The target is a DUF3389 domain-containing protein from Vibrio.

Target sequence: MVISFKSGKVIATLHEIVVKIDGDHCTTLHSQVDAITLIGKGANVITSNSSETKWSVKLDNEEQLKELSAHIGIHIQ

Starting nanobody, numbered sequentially along the chain: DVQLVESGGGLVQPGGSLRLSCAASGRTSSNSPMGWFRQAPGKAREFVVAILGDEIKPDAVSLEGRFTISRDNAKNTVYLQINSLRPEDTAVYYCASLSVLVVTRRGYYELADYWGQGTLVTVSS

Backbone model:
Amino acid sequence: MVISFKSGKVIATLHEIVVKIDGDHCTTLHSQVDAITLIGKGANVITSNSSETKWSVKLDNEEQLKELSAHIGIHIQ
Amino acid sequence: DVQLVESGGGLVQPGGSLRLSCAASGRTSSNSPMGWFRQAPGKAREFVVAILGDEIKPDAVSLEGRFTISRDNAKNTVYLQINSLRPEDTAVYYCASLSVLVVTRRGYYELADYWGQGTLVTVSS
């Protein structure tokens, strides 16, 4: 699935997430779903926590976060 | 819109400690990623530590764990505890509300929605 948001795009499968951040550097973030935490309660944040890389990305709204949650099977905290 | 105000800076002796505060006001979320950065005179701004979730607190490896971030959601305030202060820690310290943060062993990348004005920490004998 693809979610377009203010800073770029989220590309999600059942196993992996790729986030492409728009801008001069065109940053691409990658994570397996088992390293993902979804943070709700107004934050609307995807976090990834692995031994090599830690990152976070803020989405535009709760609806986008819920859409992602349903697709990858990760509960929103 | 969000306003971030740092406080707690000052003059301190080497080996001392300080706690900086970052008070957030406006339309904020208590769970939003926040970070601390610093800029020494004549140097580029550099990453210090962030809180991405209650258990996810990446820091700059070069700082050897001397910098600890914490959050009080009831007060919309984020803290930076600085221990074992050294003269090279002299800098203006900034907090930021982060829309993107990436931290690796080699470096970092950030996009901030909001920056504070900064608070000066001076470490001298």

All structures and changes in binding described here are computed, not measured.

How does Ser29Ile + Ile56Asn + Leu101Arg + Asp113Gln affect the nanobody's predicted binding? It drops sharply, so the starting sequence remains our working design. The binder's Leu101, in CDR3, normally shares a backbone hydrogen bond with target Ser56, while the other three positions make little contact. The mutant cannot be placed reliably on the target, leaving the cause unclear.

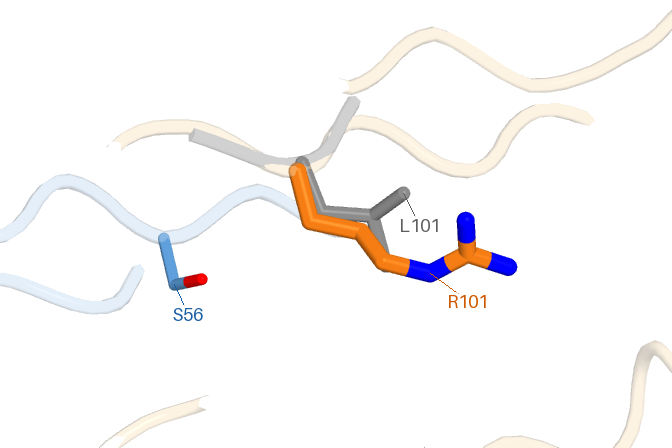
Leu101Arg beside target Ser56, with the old side chain in gray, the new one in orange and the target in blue. Throughout, dashed lines are the polar contacts of just the one model drawn; the text counts only contacts that most of the models share.

Is the Ser32Thr + Pro58Arg mutant predicted to bind more tightly than the working design? Yes, and it becomes the new working design. In CDR1, Thr32 brushes target Lys58 just as serine did. In CDR2, Pro58 hardly reached target Lys54, but arginine rests against it. Both are positively charged, so any benefit probably comes from contact between their long carbon chains.

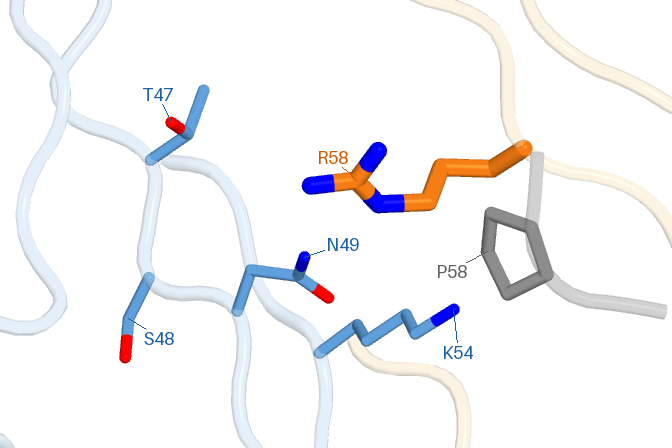
Pro58Arg with target Thr47, Ser48, Asn49 and Lys54.

Would you call Leu52Ile + Arg58Phe beneficial, detrimental or neutral? Beneficial, by prediction, and both mutations are kept. In CDR2, Ile52 retains leucine's contact with target Ser56 and adds Val45. Phe58 lies against target Trp55 as well as Lys54, replacing a charge with an aromatic ring. This broader nonpolar packing seems to outweigh contacts lost with target Ile21, Ala43 and Lys58.

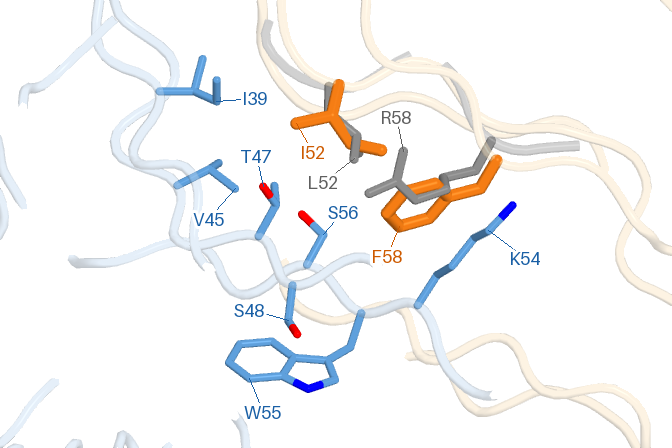
Arg58Phe and Leu52Ile with target Val45, Lys54, Trp55 and Ser56.

True or false: does Ile52Ala + Gly53Tyr + Thr104Tyr + Tyr109Asp bind less tightly than the working design? True, with much weaker binding predicted. The binder's Tyr53 gains packing against target Ile39, and Tyr104 keeps threonine's contact with target Thr53. However, Ala52 gives up the snug fit against target Val45 and Ser56, and Asp109 loses tyrosine's light touch on the target. Shrinking the side chain at 52 is a plausible cause.

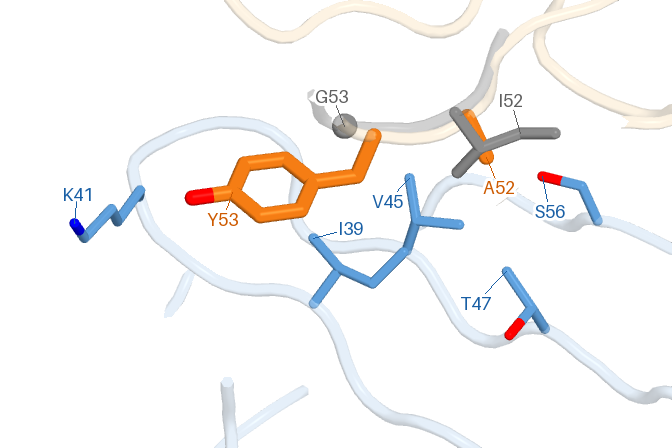
Ile52Ala and Gly53Tyr with target Ile39, Val45, Thr47 and Ser56.

Is Ile52Ala + Arg105Val a stronger or weaker binder than the working design? Far weaker in the prediction. The nanobody shifts, and Ala52 leaves target Val45 and Ser56 to graze Ile21. In CDR3, Arg105 was loosely in touch with target Glu52; valine skims a wider patch but has no charge to pair with that acid. The binder's Ile56 also comes away from target Ile39.

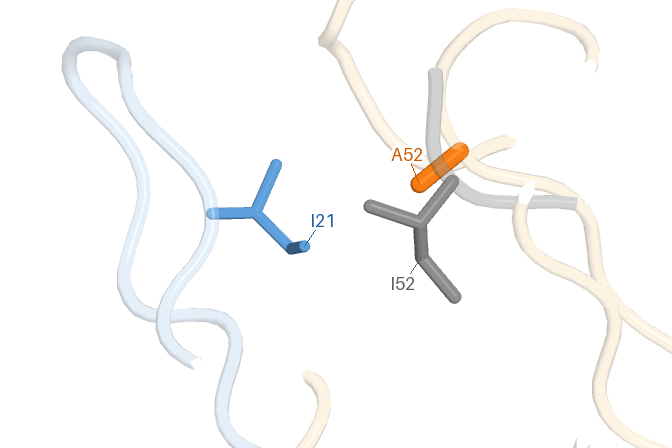
Ile52Ala near target Ile21, with the old binder laid onto the new pose.

What does Val103Arg + Thr104Asp do to binding? Predicted binding becomes much weaker. The binder's Val103 had a backbone hydrogen bond with target Lys54, and Thr104 sat against target Thr53. No dependable pose emerges for the mutant. Valine and threonine branch close to the backbone and favor extended strands, so replacing both with charged residues may disrupt this pairing.

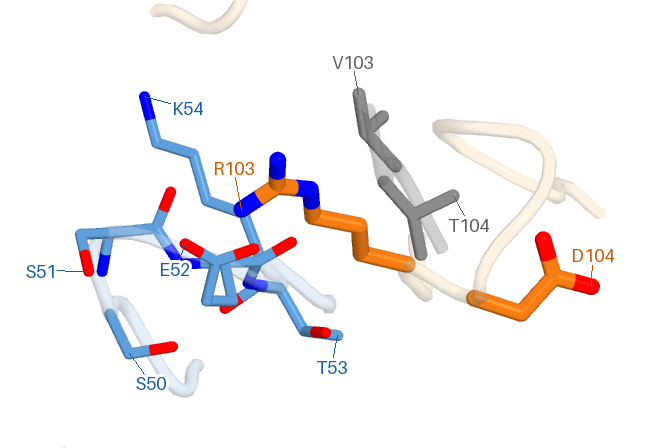
Val103Arg and Thr104Asp on the earlier design's pose, near target Glu52, Thr53 and Lys54.

What is the impact of Ser29Thr + Glu55Ser + Arg106Gly + Tyr109Met? Predicted binding strengthens, and all four join the working design. The new residues at 29, 55 and 106 make no lasting target contact. In CDR3, Tyr109 only skimmed target Ile21, His25 and Thr27, whereas flexible methionine settles against Thr27. The binder's Thr32 also now meets target Ala43. Methionine may fit better, though the credit cannot be divided among these mutations.

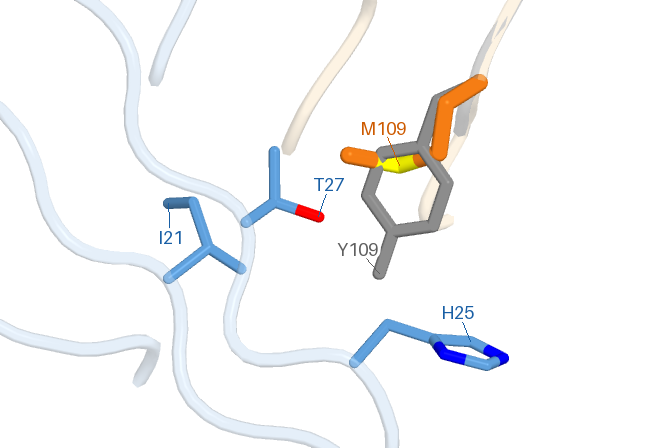
Tyr109Met with target Ile21, His25 and Thr27.

Does Phe58Asp + Leu101Arg + Val103Tyr + Leu111Gln bind the target more tightly than the working design? No, it is predicted to bind more weakly. The backbone bonds at binder positions 101 and 103 survive, and Arg101 adds packing along target Lys54 to Ser56 and a hydrogen bond to Trp55's backbone. Gln111 stays peripheral. But Asp58 loses target Trp55 and only grazes Lys54, while the binder's Ile52 and Ile56 also lose packing. Arginine's additions apparently cannot offset the looser CDR2.

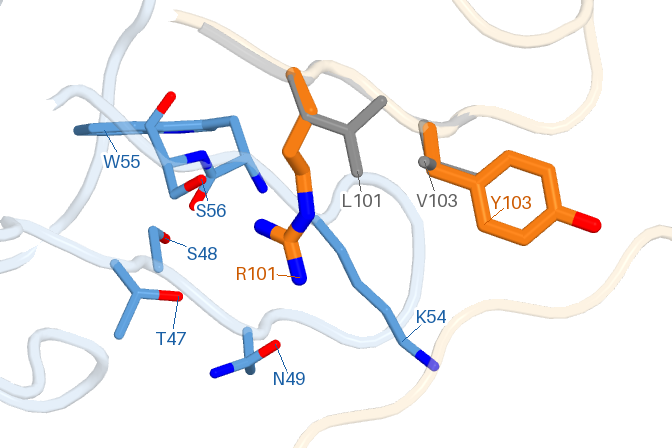
Leu101Arg and Val103Tyr with target Lys54, Trp55 and Ser56.

Which label fits Ile52Leu + Ser55Gly + Val103Ile + Glu110Asp: beneficial, detrimental or neutral? The prediction is detrimental. Leu52 keeps target Ser56 but misses Val45, suggesting that the position of the side chain's branch matters. Ile103 preserves its backbone bond, and binder positions 55 and 110 remain out of contact. Despite a new hydrogen bond to target Thr47, the binder loses Ile56's packing on Thr37 and Ile39, and Phe58's on Trp55.

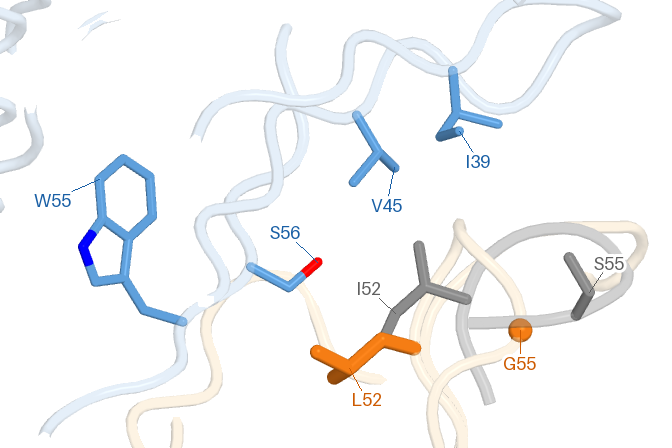
Ile52Leu and Ser55Gly with target Ile39, Val45, Trp55 and Ser56.

Is it true that Ile56Val + Val103Leu binds less tightly than the working design? True, according to the prediction. The binder's Ile56 spanned target Thr37 and Ile39; valine, one carbon shorter, reaches only Ile39. Leu103 keeps the backbone bond with target Lys54, but neighboring Thr104 slips off target Thr53. Either loss could matter, even though the binder's Ile52 now reaches Ile39.

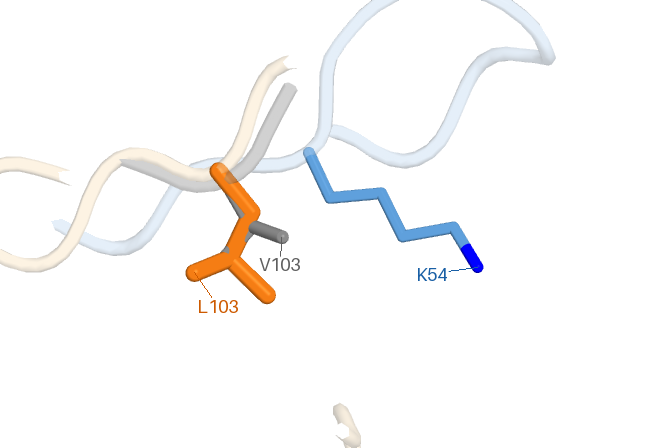
Val103Leu beside target Lys54.

Is the Thr32Tyr + Met109His mutant stronger or weaker than the working design? Weaker, as modelled. Tyr32 trades target Ala43 for Lys58, while the more polar His109 fails to hold methionine's contact with target Thr27. The binder's Ile52 also loses target Ser56. New interactions, including a salt bridge from binder Asp54 to target Lys41, do not appear to compensate.

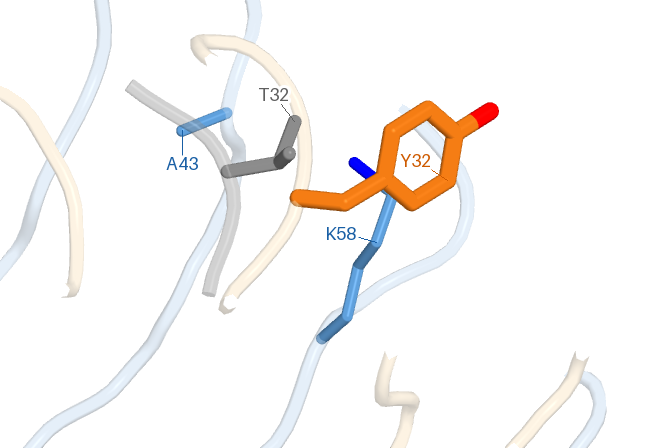
Thr32Tyr with target Ala43 and Lys58.

What consequence does Phe58Tyr + Ser99Arg + Leu101Pro + Thr104Glu have for binding? It is predicted to weaken greatly, and the complex has no trustworthy pose. All four positions held the target: Phe58 and Thr104 by packing, Ser99 and Leu101 through backbone bonds to target Lys58 and Ser56. Pro101 is a natural suspect, since proline lacks the backbone hydrogen that strand pairing often needs.

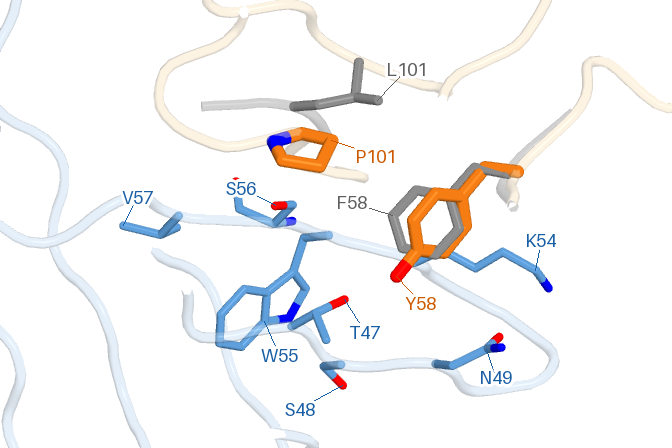
Phe58Tyr and Leu101Pro on the earlier design's pose, near target Lys54, Trp55 and Ser56.

How does binding respond to Ile56Thr + Phe58Leu + Leu101Phe + Thr104Ile? The prediction is a steep fall. In CDR3, Phe101 and Ile104 preserve their predecessors' contacts. In CDR2, the smaller, polar Thr56 lets go of target Thr37 and Ile39, and Leu58 keeps Lys54 but loses Trp55. The lost contacts point to CDR2, where nonpolar character alone may not replace the ring at 58.

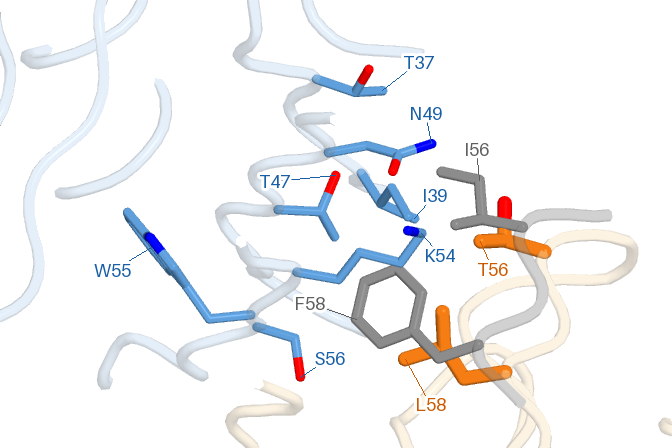
Phe58Leu and Ile56Thr with target Thr37, Ile39, Lys54 and Trp55.

Does Arg105Glu + Met109Phe hold the target more tightly than the working design? No, predicted binding is far weaker. The working design's Arg105 forms a salt bridge with target Glu52, and glutamate probably turns that attraction into repulsion. Phe109 also loses methionine's contact with target Thr27. The pose shifts, and the binder's Thr32 and Ile56 separate from target Ala43 and Thr37.

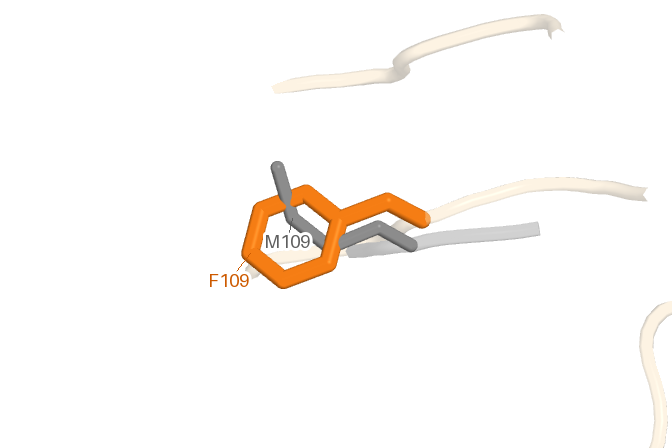
Met109Phe with the old binder laid onto the new pose and no target residue close enough to draw.

Is Pro33Ser + Gly53Pro + Ser99Pro + Leu101Phe beneficial, detrimental or neutral? Strongly detrimental in the prediction. Ser33 exchanges proline's packing against target Val45 for a hydrogen bond to Ser56. Pro53 extends glycine's faint contact into packing against target Ile39, Ala43 and Val45, and the backbone bonds at binder positions 99 and 101 persist. The binder's Thr32, Ile52 and Ile56 each lose a partner, but with gains elsewhere, the contacts do not explain so large a drop.

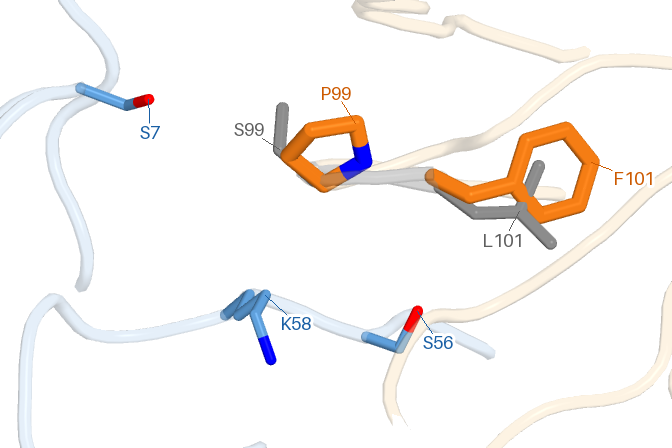
Ser99Pro and Leu101Phe with target Ser7, Ser56 and Lys58.

True or false: is Gly53Arg + Thr104Arg a looser binder than the working design? True, and by a wide predicted margin. The nanobody adopts a different pose. Gly53 sat near target Ile39, whereas Arg53 meets Ser7 and hydrogen-bonds to the backbone of Asp22. Arg104 abandons target Thr53 and just brushes His30. These long, charged side chains may not suit the original arrangement.

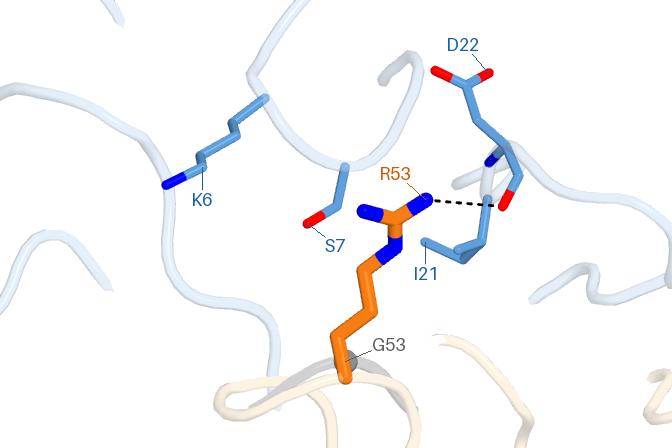
Gly53Arg with target Lys6, Ser7, Ile21 and Asp22, the old binder laid onto the new pose.

Does Ile52Lys + Met109Leu make a stronger or weaker binder? Much weaker, by prediction, with no reliable placement on the target. Lysine brings a charge to where the binder's Ile52 nestled against target Val45 and Ser56, which is probably costly. Leucine also replaces the unbranched methionine that met target Thr27, and the two effects cannot be separated.

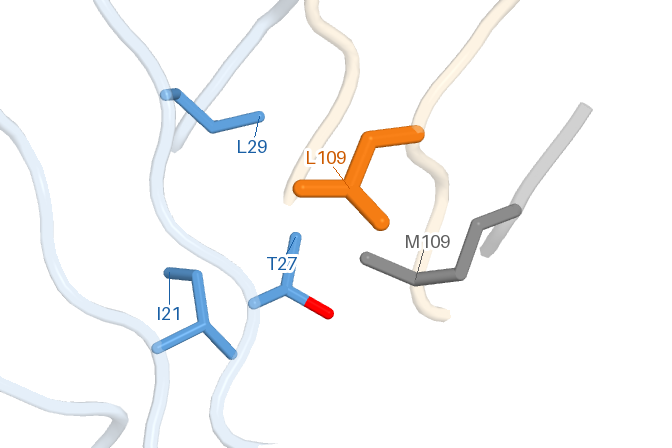
Met109Leu on the earlier design's pose, near target Ile21, Thr27 and Leu29.

What happens to binding with Thr29Ser + Thr32Ala + Ile52Leu + Phe58Tyr? Predicted binding becomes weaker. Tyr58 retains the ring's packing and adds hydrogen bonds to the backbone of target Ser48 and Trp55, while Ser29 grazes target Gly42. However, Ala32 loses target Ala43, Leu52 again misses Val45, and the binder's Ile56 loses Thr37. The missing packing seems to count for more than the new bonds.

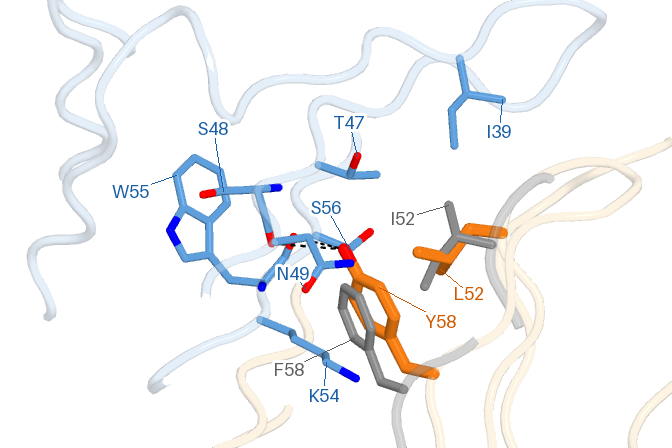
Phe58Tyr and Ile52Leu with target Ser48, Lys54, Trp55 and Ser56.

The best design overall carries Ser29Thr + Ser32Thr + Leu52Ile + Glu55Ser + Pro58Phe + Arg106Gly + Tyr109Met. It is predicted to bind far better than the starting nanobody, with a confidently modelled interface.

Final sequence: DVQLVESGGGLVQPGGSLRLSCAASGRTTSNTPMGWFRQAPGKAREFVVAIIGDSIKFDAVSLEGRFTISRDNAKNTVYLQINSLRPEDTAVYYCASLSVLVVTRGGYMELADYWGQGTLVTVSS

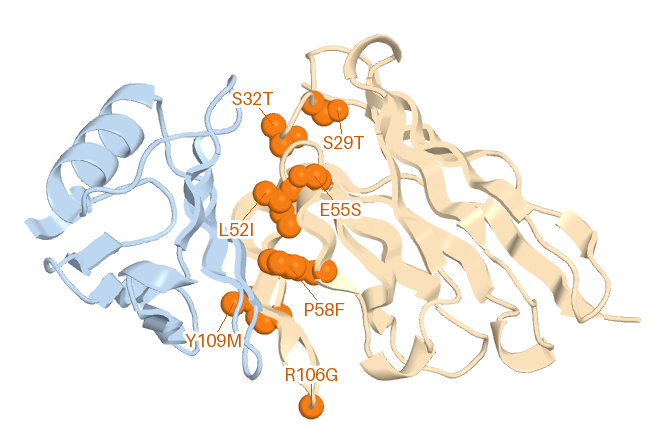
The final complex, with the target in pale blue, the binder in pale orange and side chains that differ from the start as orange spheres.

What does this target want? The predictions favor a CDR3 paired along the target's strand, with binder Ser99, Leu101 and Val103 making backbone bonds to Lys58, Ser56 and Lys54. Alongside, the binder's Val102 covers target Leu29 and Trp55, Thr104 meets Thr53, positively charged Arg105 pairs with Glu52, and flexible Met109 rests on Thr27.

They also favor well-fitted, largely nonpolar packing from the other loops. In CDR2, that means isoleucine at 52 against target Val45 and Ser56, isoleucine at 56 across Thr37 and Ile39, and an aromatic ring at 58 against Lys54 and Trp55. In CDR1, compact Thr32 and Pro33 meet target Ala43 and Val45.

The predictions argue against shrinking or adding polarity at binder positions 52 and 56, replacing Gly53, putting proline into the paired CDR3 stretch, adding a charge at 104 or removing the positive one at 105. Because every mutant combines mutations, these are patterns rather than isolated effects, but extra hydrogen bonds repeatedly fail to rescue predicted binding when the packing loosens.